# Designing a minibinder against an acyl-CoA thioesterase

Our target is an acyl-CoA thioesterase from a Syntrophomonadaceae bacterium.

Target sequence: MINKIFTPRMSEVMGGRHIRNDVLAIWSVEGFIEVQKMFNSDVWNSDLIMANLNLDYIREIVWGQNVEVTTEVKNIGNSSFVLVQRYYQDSHLCAQALVTLLHYNYSTHKPEPISQEIRLKLEEHLIKE

Starting binder: HPLELRASVTPEGHNRVTITNVPLGDLALILAPYGRALDESRGMSPEARARYAQAALDRAVAEVERRRQ

Nothing here has been tested at the bench; every structure and every effect on binding is a model's prediction.

## The binder's first helix and second strand

We begin in the binder's first helix, with Gly35 to Ala. Honestly, this mutant looks like a predicted step backward. Glycine only grazes the target's Asn21, while alanine rests against Asn21 and Asp22. But the binder's Leu38 loses touch with the target's Tyr57, so perhaps even a methyl group nudges the helix out of place. We keep glycine.

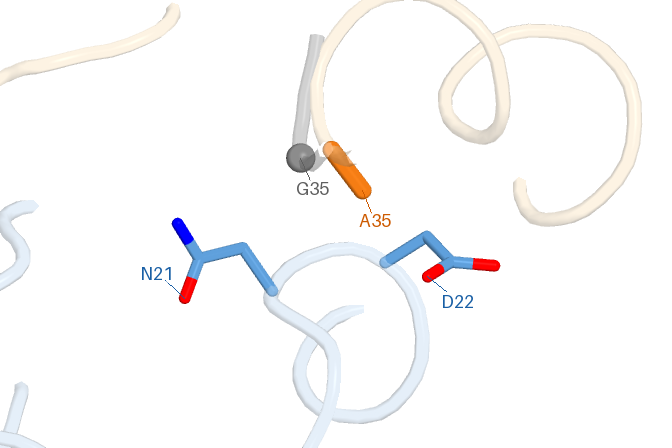
Gly35 to Ala beside target Asn21 and Asp22, with the old side chain gray, the new one orange and the target's residues blue. In every panel, a dashed line is a polar contact in that particular model; the text counts only contacts that most of the models share.

Now to the binder's second strand. If we change Thr20 to Asp, the binder is predicted to bind less well. Threonine skims the target's Met50, Ala51 and Asn52, and aspartate makes a hydrogen bond to Asn52. The contacts don't explain the loss, and threonine stays.

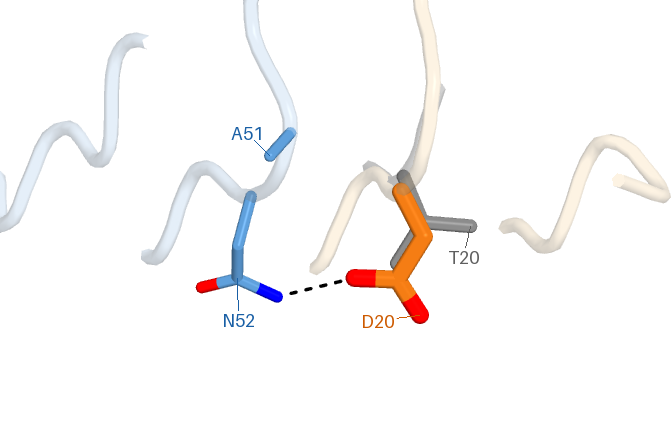
Thr20 to Asp, with target Ala51 and Asn52.

In terms of predicted binding, His14 to Val together with Thr18 to Phe is a large step backward. Valine lies against the target's Asp56 and Ile58, where histidine lay against Tyr57 and Ile58. Phenylalanine gives up threonine's hydrogen bond to the target's Asn54 and leans on Asn52. That missing bond may matter, but we can't divide the blame, and we keep neither replacement.

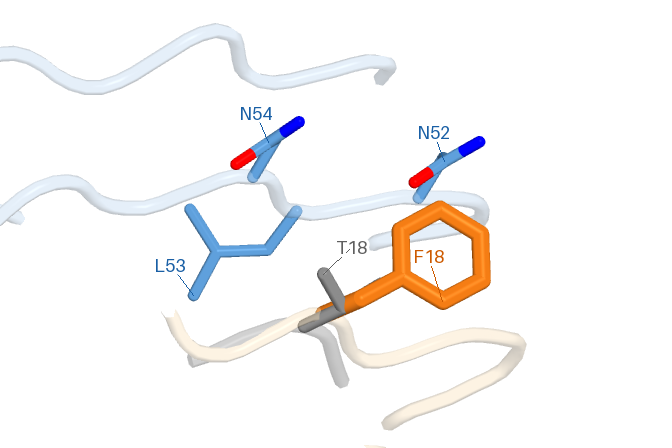
Thr18 to Phe, with target Asn52, Leu53 and Asn54.

The Thr20 to Glu mutant honestly looks like an improvement in the model. Like aspartate, glutamate turns a glancing contact into a hydrogen bond with the target's Asn52. The binder's Leu27 also picks up the target's Phe32, and Leu31 picks up Leu55. Perhaps the extra carbon lets the acid reach its partner while the helix settles in. This becomes our working design.

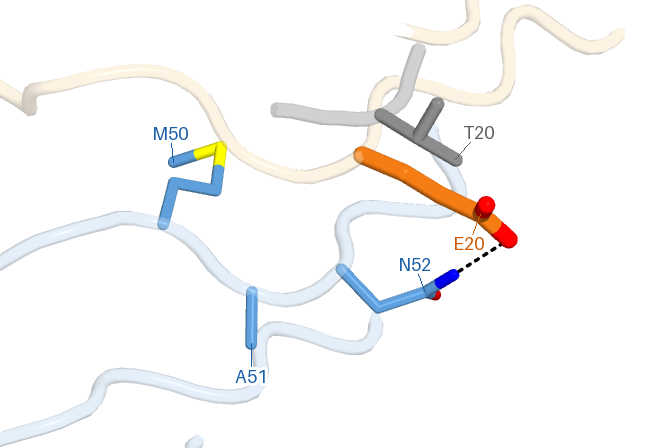
Thr20 to Glu, with target Met50, Ala51 and Asn52.

If we then change Val22 to Ala, at the end of that strand, the binder is expected to bind better. Both residues make a backbone hydrogen bond with the target's Met50, but now the binder's Ile19 also nestles against that methionine. The smaller side chain may let the strands sit closer. Alanine joins the working design.

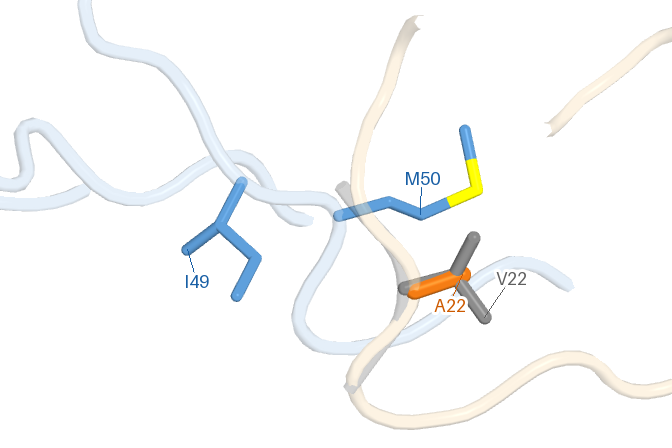
Val22 to Ala, with target Ile49 and Met50.

For predicted binding, changing the binder's Asn21 to Met is neither a gain nor a loss. The backbone hydrogen bonds to the target's Met50 and Ala51 survive, and methionine adds a contact with Ala51. The backbone seems to do the work here, and we stay with asparagine.

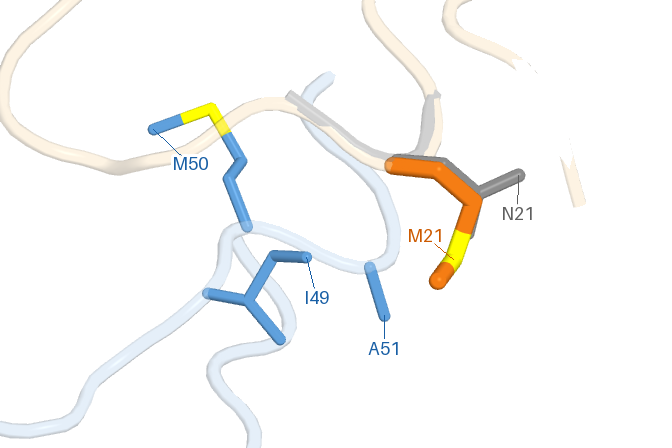
Binder Asn21 to Met, with target Ile49, Met50 and Ala51.

## Around the target's Asn21, Asn52 and Ala25

Back in the binder's helix, Asp39 to Ala frankly looks like a large predicted setback. In the working design, aspartate touches the target's Met14, Arg20 and Asn21, and hydrogen-bonds to both the backbone and side chain of that asparagine. Alanine keeps only Met14. Those bonds apparently outweigh any repulsion from the target's nearby Asp22, so aspartate stays.

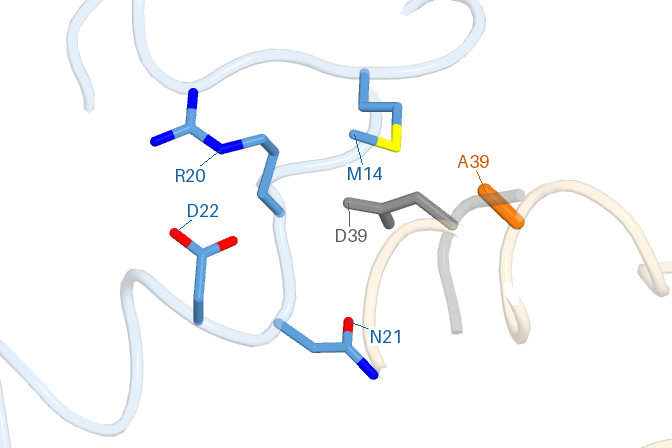
Asp39 to Ala, with target Met14, Arg20, Asn21 and Asp22.

If we change the binder's Glu20 to Arg, we expect much weaker binding. Arginine still hydrogen-bonds to the target's Asn52, and lies against it too. Yet the binder's Ile19, Leu24 and Leu27 lose their respective contacts with the target's Met50, Leu48 and Phe32. A bond to Asn52 is not enough; length and charge probably count as well. We keep glutamate.

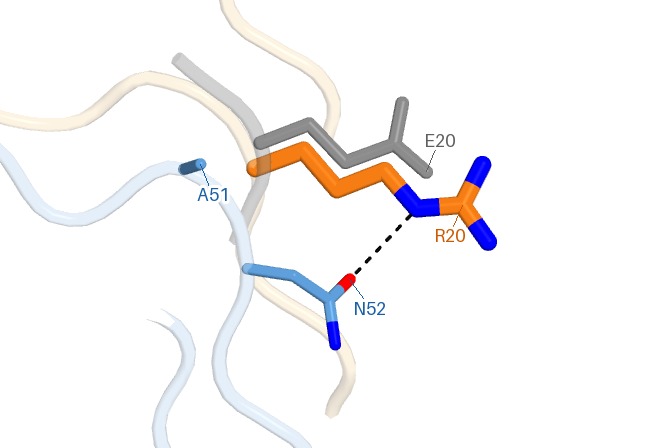
Glu20 to Arg, with target Ala51 and Asn52.

In terms of modelled binding, Leu31 to Phe is a step down from the working design. This helix leucine sits against the target's Ala25 and Leu55, and the ring reaches Leu53 as well. However, the binder's Arg36 loses a salt bridge to the target's Asp22. The ring may be too bulky for the helix to sit as before, and leucine remains.

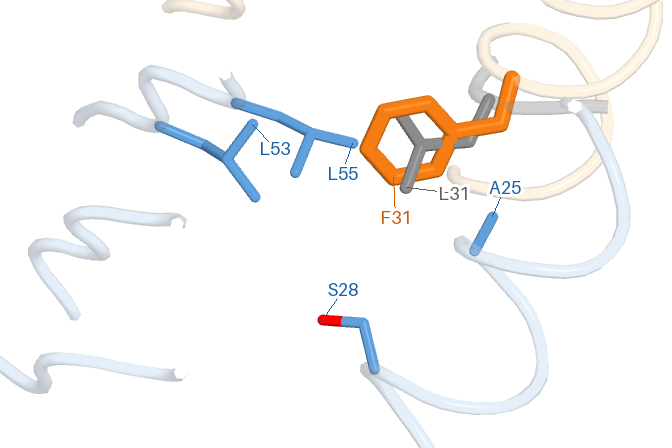
Leu31 to Phe, with target Ala25, Ser28, Leu53 and Leu55.

Honestly, the Asp39 to Glu mutant looks far worse in the prediction. Glutamate keeps the charge and still touches the target's Met14, but it hydrogen-bonds to His18 and leaves Asn21 behind. Alanine lost those same bonds to Asn21, which suggests this site needs aspartate's exact reach. We hold on to aspartate.

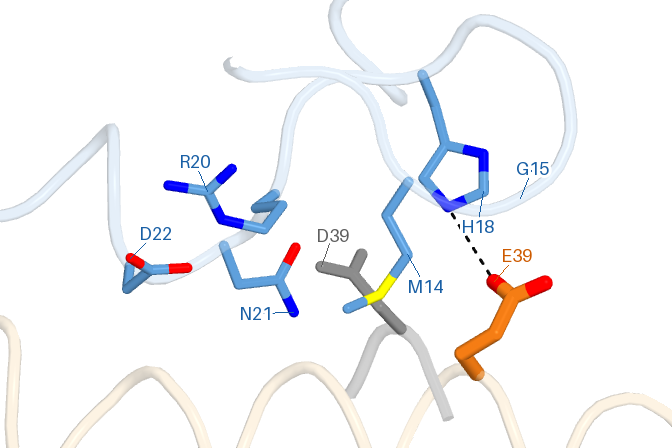
Asp39 to Glu, with target Met14, His18, Arg20, Asn21 and Asp22.

## The target's Asn52 to Tyr57 strand and the helix beside it

If we change Arg16 to Leu on the binder's strand, predicted binding falls a long way. Arginine lies across the target's Asn54 and forms a salt bridge with Asp56. Leucine touches Asn54, Leu55 and Asp56, but offers the acid no charge. The binder's His14 gains a hydrogen bond to Asp56, apparently a poor substitute. Arginine stays.

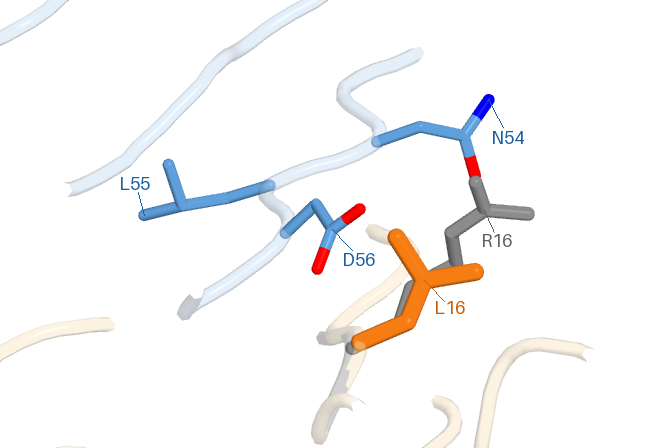
Arg16 to Leu, with target Asn54, Leu55 and Asp56.

As far as computed binding goes, Glu20 to Tyr is a big step backward. The ring rests on the target's Asn52 without glutamate's hydrogen bond, and the binder's Ala22 loses its backbone bond to the target's Met50. Bulk here may pry the end of the strand away, so we retain glutamate.

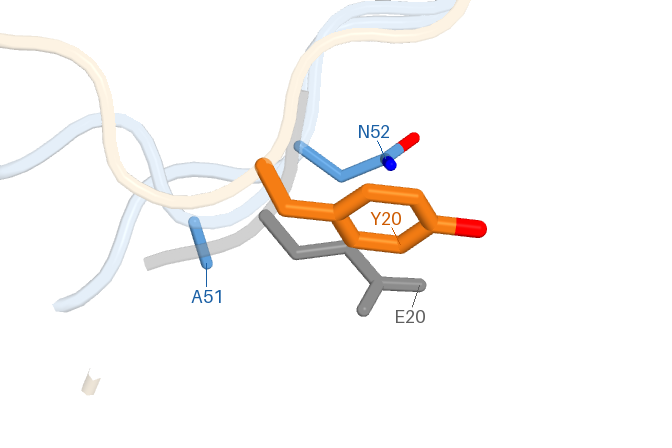
Glu20 to Tyr, with target Ala51 and Asn52.

The Leu31 to His mutant honestly looks like a major predicted loss. Histidine keeps the target's Ala25 but lets go of Leu55 and, as with phenylalanine, the binder's Arg36 loses its salt bridge. A ring seems awkward on this nonpolar patch, and a polar ring more so. We keep leucine.

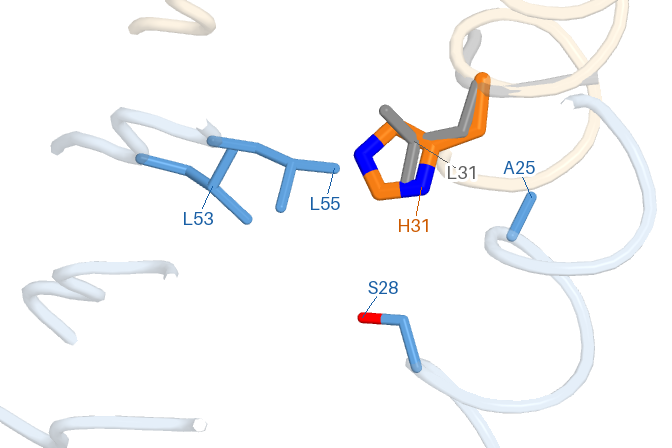
Leu31 to His, with target Ala25, Ser28, Leu53 and Leu55.

If we make Asn15 to Arg and Arg16 to Ile together, the binder is predicted to bind far worse. In the working design, Asn15 pairs its backbone with the target's Tyr57, and Arg16 holds Asp56. The mutant can't be placed reliably on the target, so we have no new contacts to read. Losing the salt bridge is a plausible cause, though either replacement could contribute. We drop both.

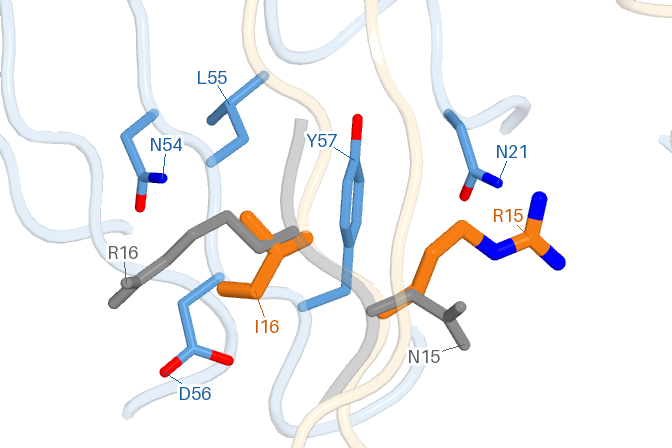
Asn15 to Arg and Arg16 to Ile, with target Asn54, Leu55, Asp56 and Tyr57.

In terms of predicted binding, Asn15 to Pro together with Tyr34 to Phe improves on the working design. Proline keeps the backbone hydrogen bond with the target's Tyr57 and adds side-chain packing against it. From the binder's helix, phenylalanine meets Tyr57 just as tyrosine did. Proline may stiffen the strand's start, and the hydroxyl may be dispensable, but we can't credit either alone. Both go forward.

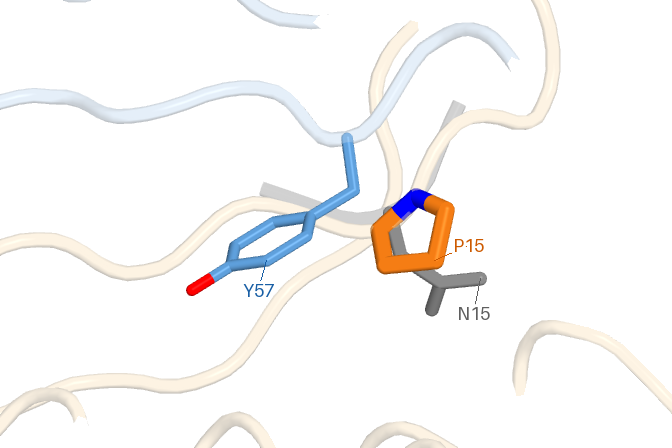
Asn15 to Pro, with target Tyr57.

Frankly, the Arg16 to Thr mutant looks like a large step backward in the model. Threonine hydrogen-bonds to the target's Asn54, Asp56 and the backbone of Leu55, but the salt bridge is gone. The binder's Pro15 also stops packing against Tyr57. As with leucine, new contacts don't seem to replace a long, positive side chain, and we keep arginine.

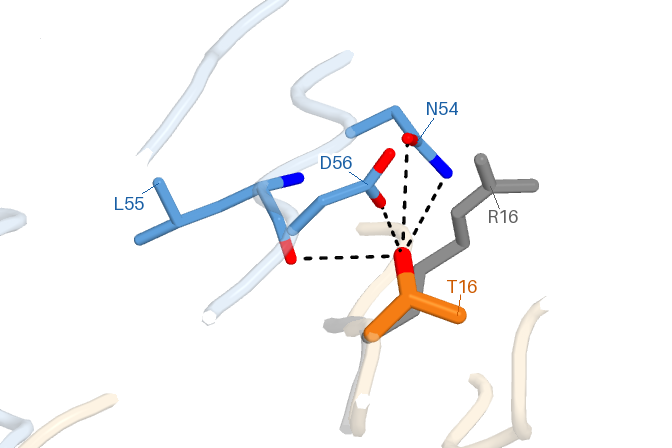
Arg16 to Thr, with target Asn54, Leu55 and Asp56.

## What this target wants

Our best design carries Asn15 to Pro, Thr20 to Glu, Val22 to Ala and Tyr34 to Phe. It is predicted to bind far better than the starting binder, and its modelled interface is a confident one.

Final binder: HPLELRASVTPEGHPRVTIENAPLGDLALILAPFGRALDESRGMSPEARARYAQAALDRAVAEVERRRQ

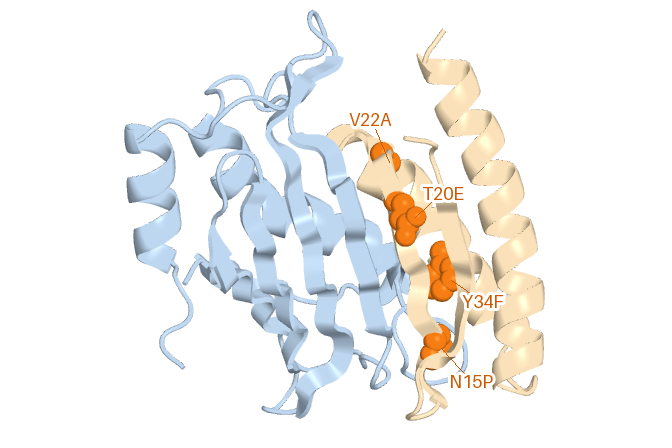
The whole final complex, with the target pale blue, the binder pale orange and the side chains that differ from the start as orange spheres.

The predictions favor a binder strand that pairs with the target's backbone from Met50 to Tyr57. Along it, they favor arginine at binder position 16 for the target's Asp56, glutamate at 20 for Asn52, and a small alanine at 22. Binder position 21 accepts asparagine or methionine. His14 and Thr18 are best left in place, although we only changed them together.

On the binder's helix, the models favor glycine at 35, aspartate at 39 for the target's Asn21, and leucine at 31 for Ala25 and Leu55. The binder's Leu24 and Leu27, which we never varied, cover the target's Phe32 and Met50. Pro15 and Phe34, favored as a pair, meet the target's Tyr57.

The predictions argue against uncharged residues at binder position 16, aspartate, arginine or tyrosine at 20, rings at 31, and a shorter or longer side chain at 39. An added contact is no guarantee, since several mutants make one and still lose predicted binding.